# Substitutions in a nanobody against 4a-hydroxytetrahydrobiopterin dehydratase

The target is a 4a-hydroxytetrahydrobiopterin dehydratase from Gammaproteobacteria, and the binder is a 115-residue nanobody.

Target sequence: MQLPTIHESWRLERNATGLARQFSFESYSQTRRFLDALADLSEREGYYPNLNFNRTQVNVGIEADAKTLGSKEYGFAAQTDTLISDRLVDEGE

Starting nanobody: EVQLVESGGGLVQAGESLRLSCAASGSISAFWIVGWYRQPPGKQREGVAAILRGILRSYAESVKGRFAISKANAKNTVYLQMNSLRPEDTAVYYCKVEYDEEDYWGQGTQVTVSS

A model of the two together, with the target as the first chain:
């Protein structure tokens, strides 16, 4: 009840202090739409993830502020999961 | 049309810092992406750092923690602060913006890091 459910492709990093997921797309147009939606989400939530991306892939990193992942981090991950709707092709893992 | 001019490159020793600048023509306050790419000798151009929508920052894993991208909107200028430089950072560095669904590239500035 405390933590939102997140997609199984999120991986724990560095002794469970971070979450990371790679999103893959068929085209740069799809990648751009995802990045644009992620920026909108970040602005709404006031939370700014670490990014590394190219024309077809986006790596999203979420780091715990307090050294322990909590509902804020899991909430952002869950909301990020919703950005890959029918408008985007998600190859997942 | 957006024109970009890079400056600030040069020859430095490993461990030193450089600050690259990229001046954009015209009044461009809201690029979709503003970024830096580099082309090491004999290799393909690769992404280094970017600002997305002025709010999200992206870094290549090899430069994370050493490089910092920033933007001064009033000056239409993008900066790349490069700290703790290594010989493998040697490359031509290019500024790139995406505006109105078009890519615009600068001419490049050479950065050479000697060991």
């Amino acid at each position: 009840m405390q933590l939102p459910t997140i997609h199984e492709s999120w991986r724990l990093e560095r002794n469970a202090t971070g979450l990371a997921r790679q999103f893959s797309f068929e085209s740069y147009s799809q990648t751009r739409r995802f990045l644009d939606a992620l920026a909108d989400l970040s602005e709404r939530e006031g939370y700014y993830p670490n990014l590394n991306f190219n024309r077809t892939q986006v790596n999203v990193g979420i780091e715990a502020d307090a050294k322990t992942l909590g509902s804020k981090e899991y909430g952002f991950a869950a909301q990020t999961d919703t950005l890959i709707s029918d408008r985007l092709v998600d190859e997942g893992e | 049309e957006v024109q970009l001019v890079e400056s600030g490159g040069g020859l430095v020793q490993a461990g030193e810092s450089l600050r690259l600048s990229c001046a954009a023509s015209g009044s461009i306050s809201a690029f979709w992406i503003v970024g830096w790419y580099r082309q090491p000798p004999g290799k393909q151009r690769e992404g280094v750092a970017a600002i997305l929508r002025g709010i999200l920052r992206s870094y290549a894993e090899s430069v994370k923690g050493r490089f910092a991208i920033s933007k001064a909107n009033a000056k239409n200028t993008v900066y790349l602060q490069m700290n703790s430089l290594r010989p493998e950072d040697t490359a031509v560095y290019y500024c790139k913006v995406e505006y109105d669904e078009e890519d615009y590239w600068g001419q490049g500035t050479q950065v050479t890091v000697s060991s």

The site includes a helical stretch from Y28 to E43, a loop bearing Y48 and P49, and a strand from N50 to F53. Numbering is sequential along each chain, with no antibody scheme. All structures and binding effects here are computational predictions, not measurements. Each step modifies the template, meaning the best design so far, and is compared with it.

## Step 1: L56Y and S58P

Together, these CDR2 substitutions have a strongly negative predicted effect. In the template, L56 nestles against target L38, A39, Y48 and L51, while S58 hydrogen-bonds to the target's L51 backbone and touches its F53. The variant cannot be placed reliably. Tyrosine adds bulk and proline removes a hydroxyl, so either could be responsible.

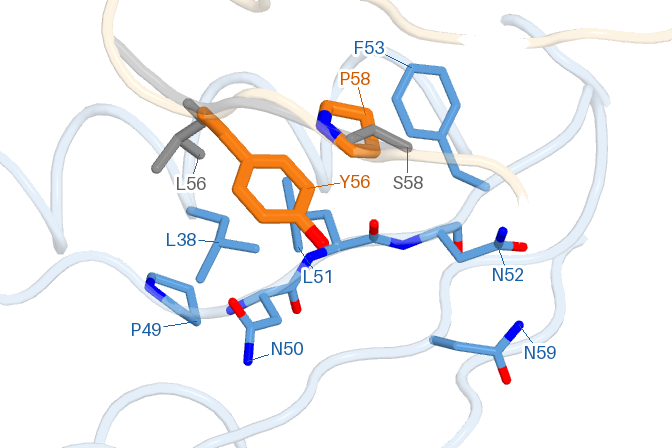
L56Y and S58P overlaid on the template's pose near target L38 and P49 to F53, with old side chains gray, new ones orange and target residues blue. Only one of the repeated predictions is pictured each time, with dashes for its possible hydrogen bonds; some don't hold up in repeat predictions, and the text doesn't count them.

## Step 2: S58Y

Alone, S58Y ranks far worse, and its binding mode is uncertain. Serine's short side chain sits close to the target strand, where an aromatic ring probably cannot fit and preserve the backbone hydrogen bond.

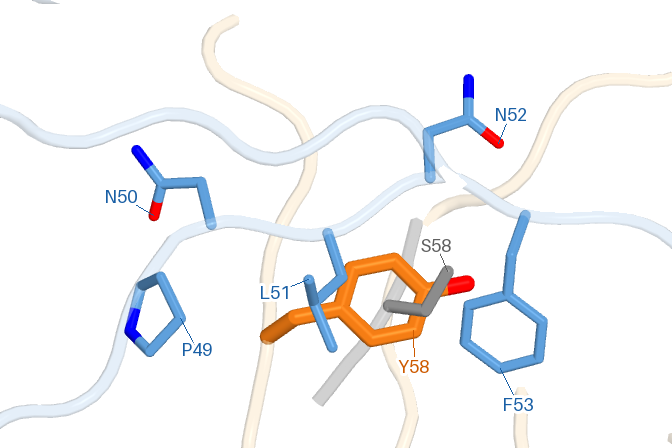
S58Y beside target P49 to F53.

## Step 3: R57I and S58W

This pair is computed to be highly unfavorable, with no dependable pose. Binder R57 only grazes target L51, so the bulky tryptophan is the likelier cause, though it is not tested alone.

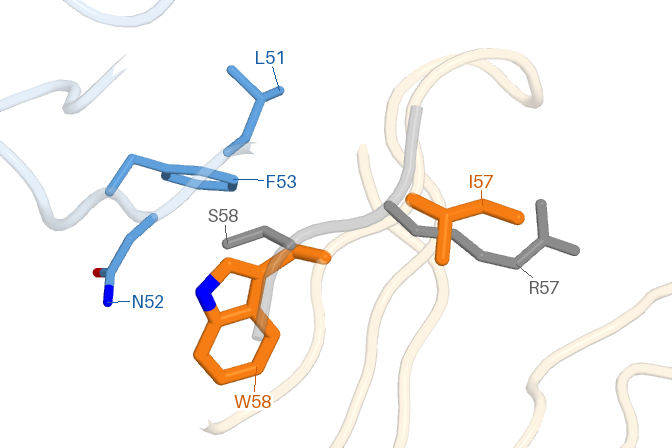
S58W and R57I near target L51, N52 and F53.

## Step 4: W32Y and S58Y

The variant ranks far worse and has no trustworthy placement. In CDR1, W32 lies against target R32 and L35 and hydrogen-bonds to D36. Because S58Y is damaging by itself, the result says little about W32Y.

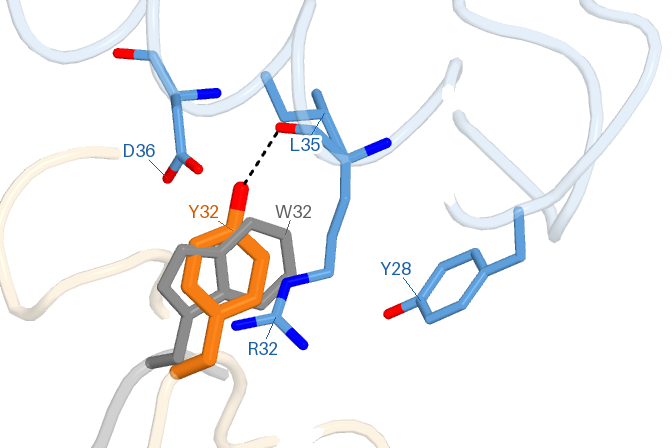
W32Y near target Y28, R32, L35 and D36.

## Step 5: R53H

The predicted effect of R53H is strongly negative. Binder R53, in CDR2, forms salt bridges with target D36 and D40, hydrogen-bonds to the D36 backbone and rests against A39. With histidine, the pose becomes uncertain. Shorter and mostly neutral, it is presumably a poor partner for this acidic helix face.

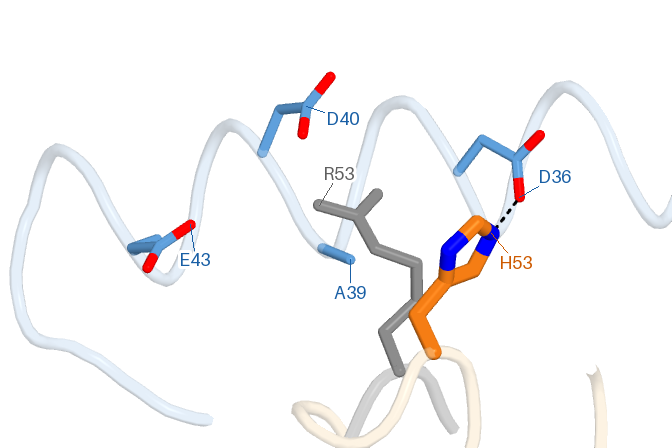
R53H near target D36, A39, D40 and E43.

## Step 6: R53I and S58A

These substitutions rank far worse, leaving no reliable complex. Isoleucine cannot form salt bridges and alanine lacks serine's hydroxyl, but the two losses cannot be weighed separately.

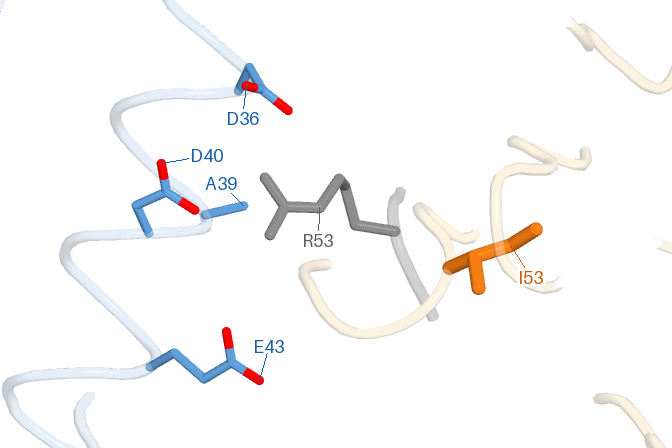
R53I overlaid on the template's pose near target D36, A39, D40 and E43.

## Step 7: R53N

R53N is computed to be unfavorable, though less so than histidine. Asparagine hydrogen-bonds to target D36 but gives up the salt bridges, and a new one between binder K64 and target E63 evidently does not compensate. Polarity alone seems insufficient here, and the starting design remains the template.

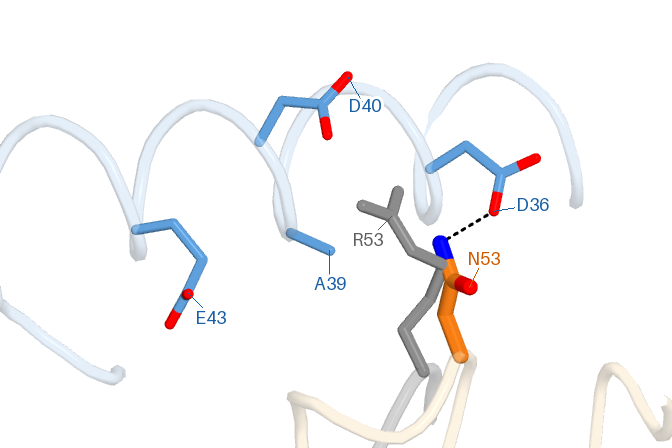
R53N near target D36, A39, D40 and E43.

## Step 8: L52I

L52I, in CDR2, ranks better. Leucine touches target L35, whereas isoleucine reaches both L35 and F53. Branching nearer the backbone plausibly helps it fill the hydrophobic space between helix and strand. Elsewhere, binder L56 loses contact with target Y48, and binder K96 no longer sits near the like charge of target R55. This variant becomes the template.

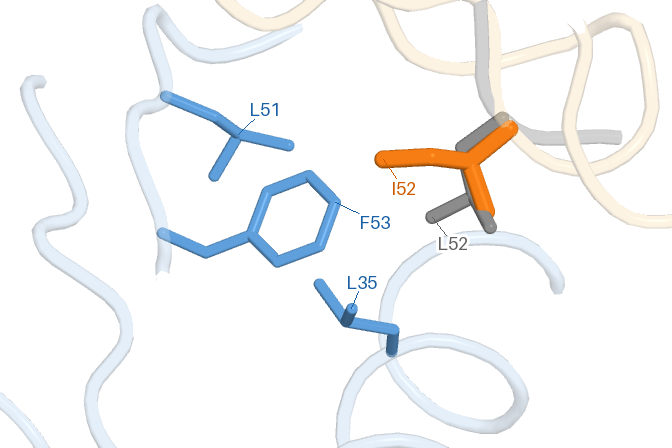
L52I near target L35, L51 and F53.

## Step 9: I33L and I55V

The predicted effect of this pair is positive. In CDR1, leucine keeps the contact that isoleucine makes with target F53. In CDR2, valine retains target A39 and Y48 and also meets E43. A subtly better hydrophobic fit may explain the gain, but neither substitution can be credited alone. Both join L52I in the template.

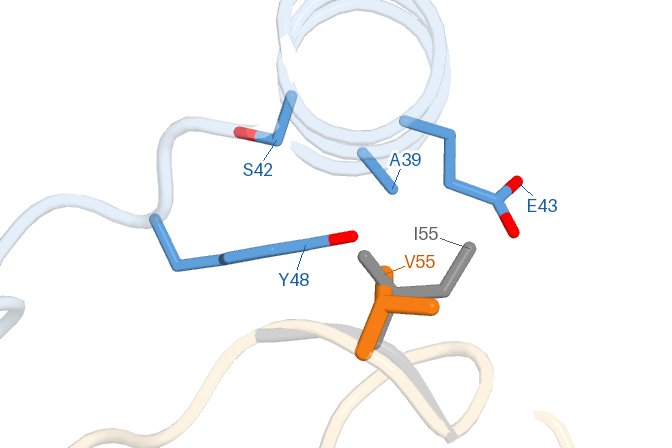
I55V near target A39, S42, E43 and Y48.

## Step 10: V55T and R57M

The computed effect is about neutral. Threonine resembles valine in shape but is more polar, and it keeps target Y48 while losing A39 and E43. Methionine, like arginine, only brushes target P49 and L51. A new salt bridge between binder D103 and target R55 may offset the lost packing. The template is unchanged.

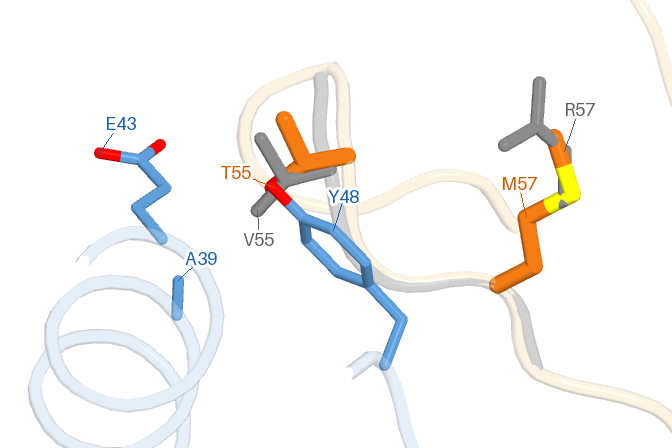
V55T and R57M, with target A39, E43 and Y48.

## Step 11: A50I and I52A

This combination ranks worse. The larger side chain at binder position 50 gains firmer contact with target F53, while alanine at 52 keeps F53 but loses L35. Although binder L56 now reaches that leucine, shifting the bulk appears to fill the hydrophobic patch less well.

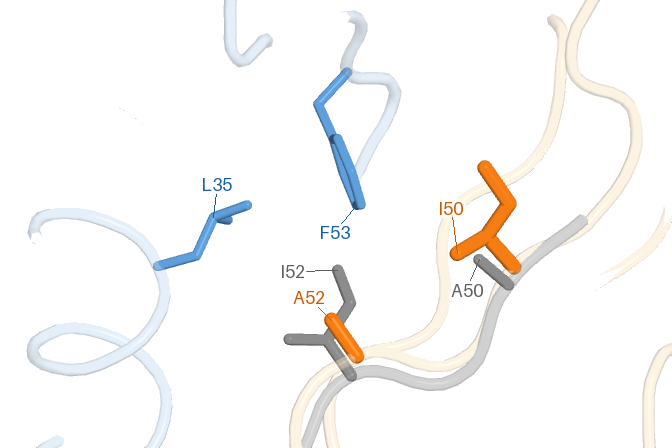
I52A and A50I near target L35 and F53.

## Step 12: R53L and S58Y

The pair is computed to be very unfavorable, and no convincing pose emerges. Leucine removes the charge facing target D36 and D40, but S58Y was already disruptive alone, so leucine's share is unknown.

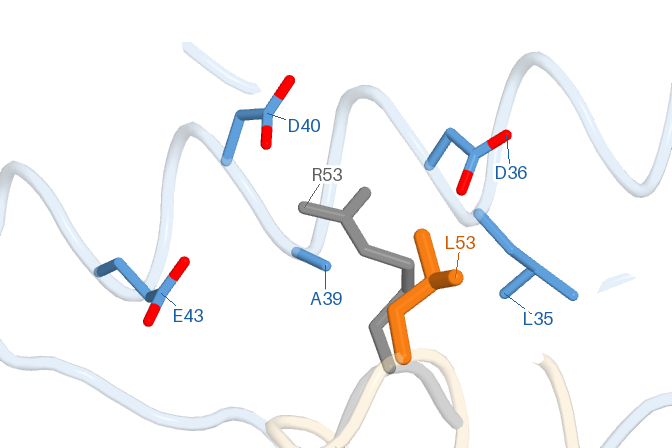
R53L overlaid on the template's pose near target L35, D36, A39, D40 and E43.

## Step 13: I52T and Y59S

Here the predicted effect is strongly negative, and the nanobody's placement is uncertain. Threonine puts a hydroxyl where isoleucine meets the nonpolar target L35 and F53. Binder Y59 hydrogen-bonds through its backbone to target L51 and N52. Serine could in principle do the same, but may support that backbone less well. Either change could contribute.

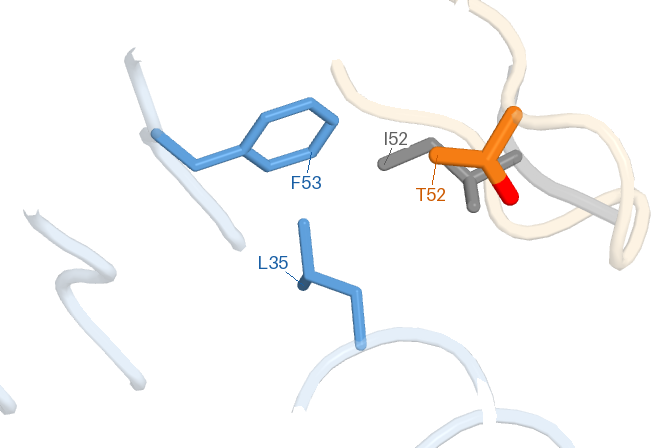
I52T near target L35 and F53.

## Step 14: E98F

E98F, in CDR3, ranks about the same. Glutamate touches and hydrogen-bonds to target Y28, while phenylalanine trades that bond for packing against both Y28 and R32. Binder E101 loses its packing with target R32, and binder D103 pairs with target R55. These changes seem to balance, and E98 stays.

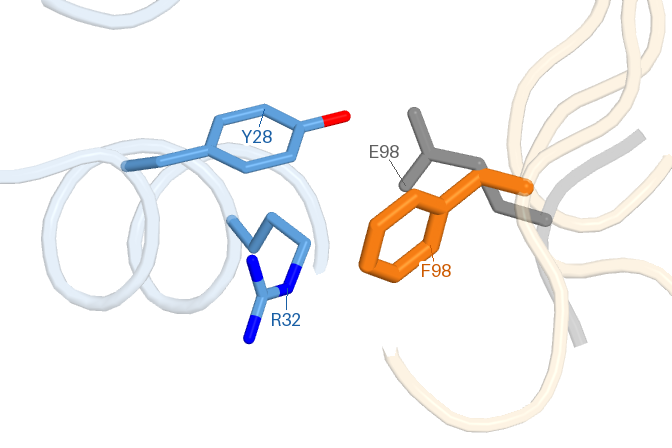
E98F near target Y28 and R32.

## Step 15: Y99L and E102R

The predicted effect is essentially neutral. Neither CDR3 position touches the target steadily before or after, which probably explains why even a charge reversal matters little. Binder D103 again pairs with target R55, but the template stands.

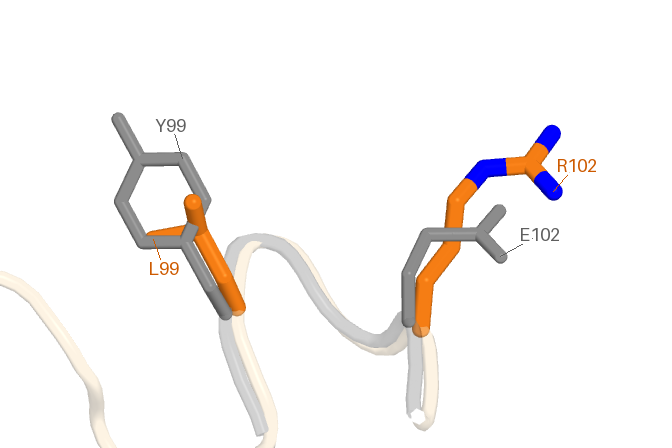
Y99L and E102R, with no target residue close enough to draw.

## Step 16: R57Y and Y59G

This pair is computed to be unfavorable. The new tyrosine hydrogen-bonds to target S42 and the L38 backbone, and lies against Y48, P49 and L51. Glycine, however, loses the backbone hydrogen bonds to target L51 and N52, although binder G47 and S58 form replacements. Binder L56 also leaves target L38 and A39, and binder R53 leaves A39. The added contacts may come at the cost of a well-seated CDR2.

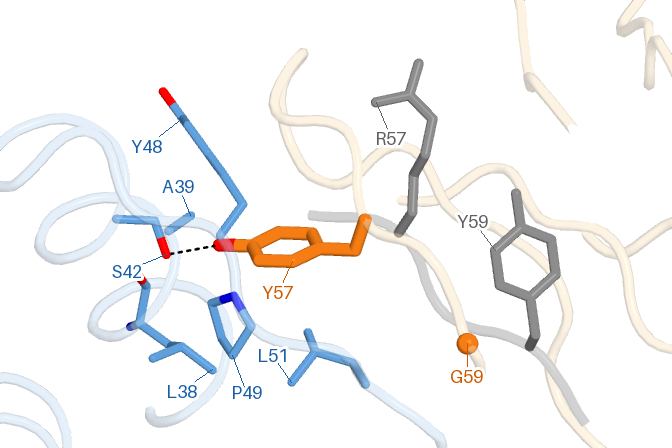
R57Y and Y59G near target L38, A39, S42, Y48, P49 and L51.

## The final design

The best design is the template from step 9, carrying I33L, L52I and I55V. It ranks far better than the start, and its interface is predicted with confidence.

Final nanobody: EVQLVESGGGLVQAGESLRLSCAASGSISAFWLVGWYRQPPGKQREGVAAIIRGVLRSYAESVKGRFAISKANAKNTVYLQMNSLRPEDTAVYYCKVEYDEEDYWGQGTQVTVSS

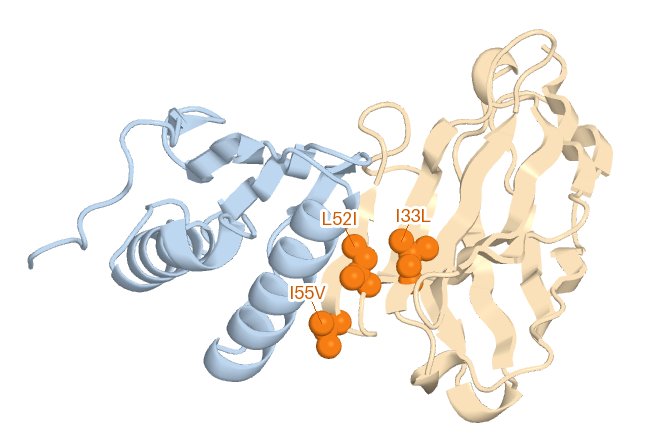
The final complex, with the target pale blue, the binder pale orange and side chains that differ from the start as orange spheres.

## What the predictions favor

CDR2 carries most of the modelled interface. The predictions favor arginine at binder position 53, facing target D36 and D40, and serine at 58, close to the target strand. They also favor keeping binder Y59, whose backbone bonds to that strand, although it is never changed alone.

Between these polar anchors, the target appears to suit aliphatic side chains: isoleucine at 52 against its L35 and F53, valine at 55 against its A39, E43 and Y48, and leucine at 56 against its L38, A39 and L51. From CDR1, L33 touches target F53, and W32 covers target R32, L35 and D36. CDR3 looks more tolerant, accepting glutamate or phenylalanine at 98 and changes at 99 and 102.

The predictions argue against losing the charge at binder position 53 or placing an aromatic ring at 58 and, less certainly, against a small or polar residue at 52 or 59.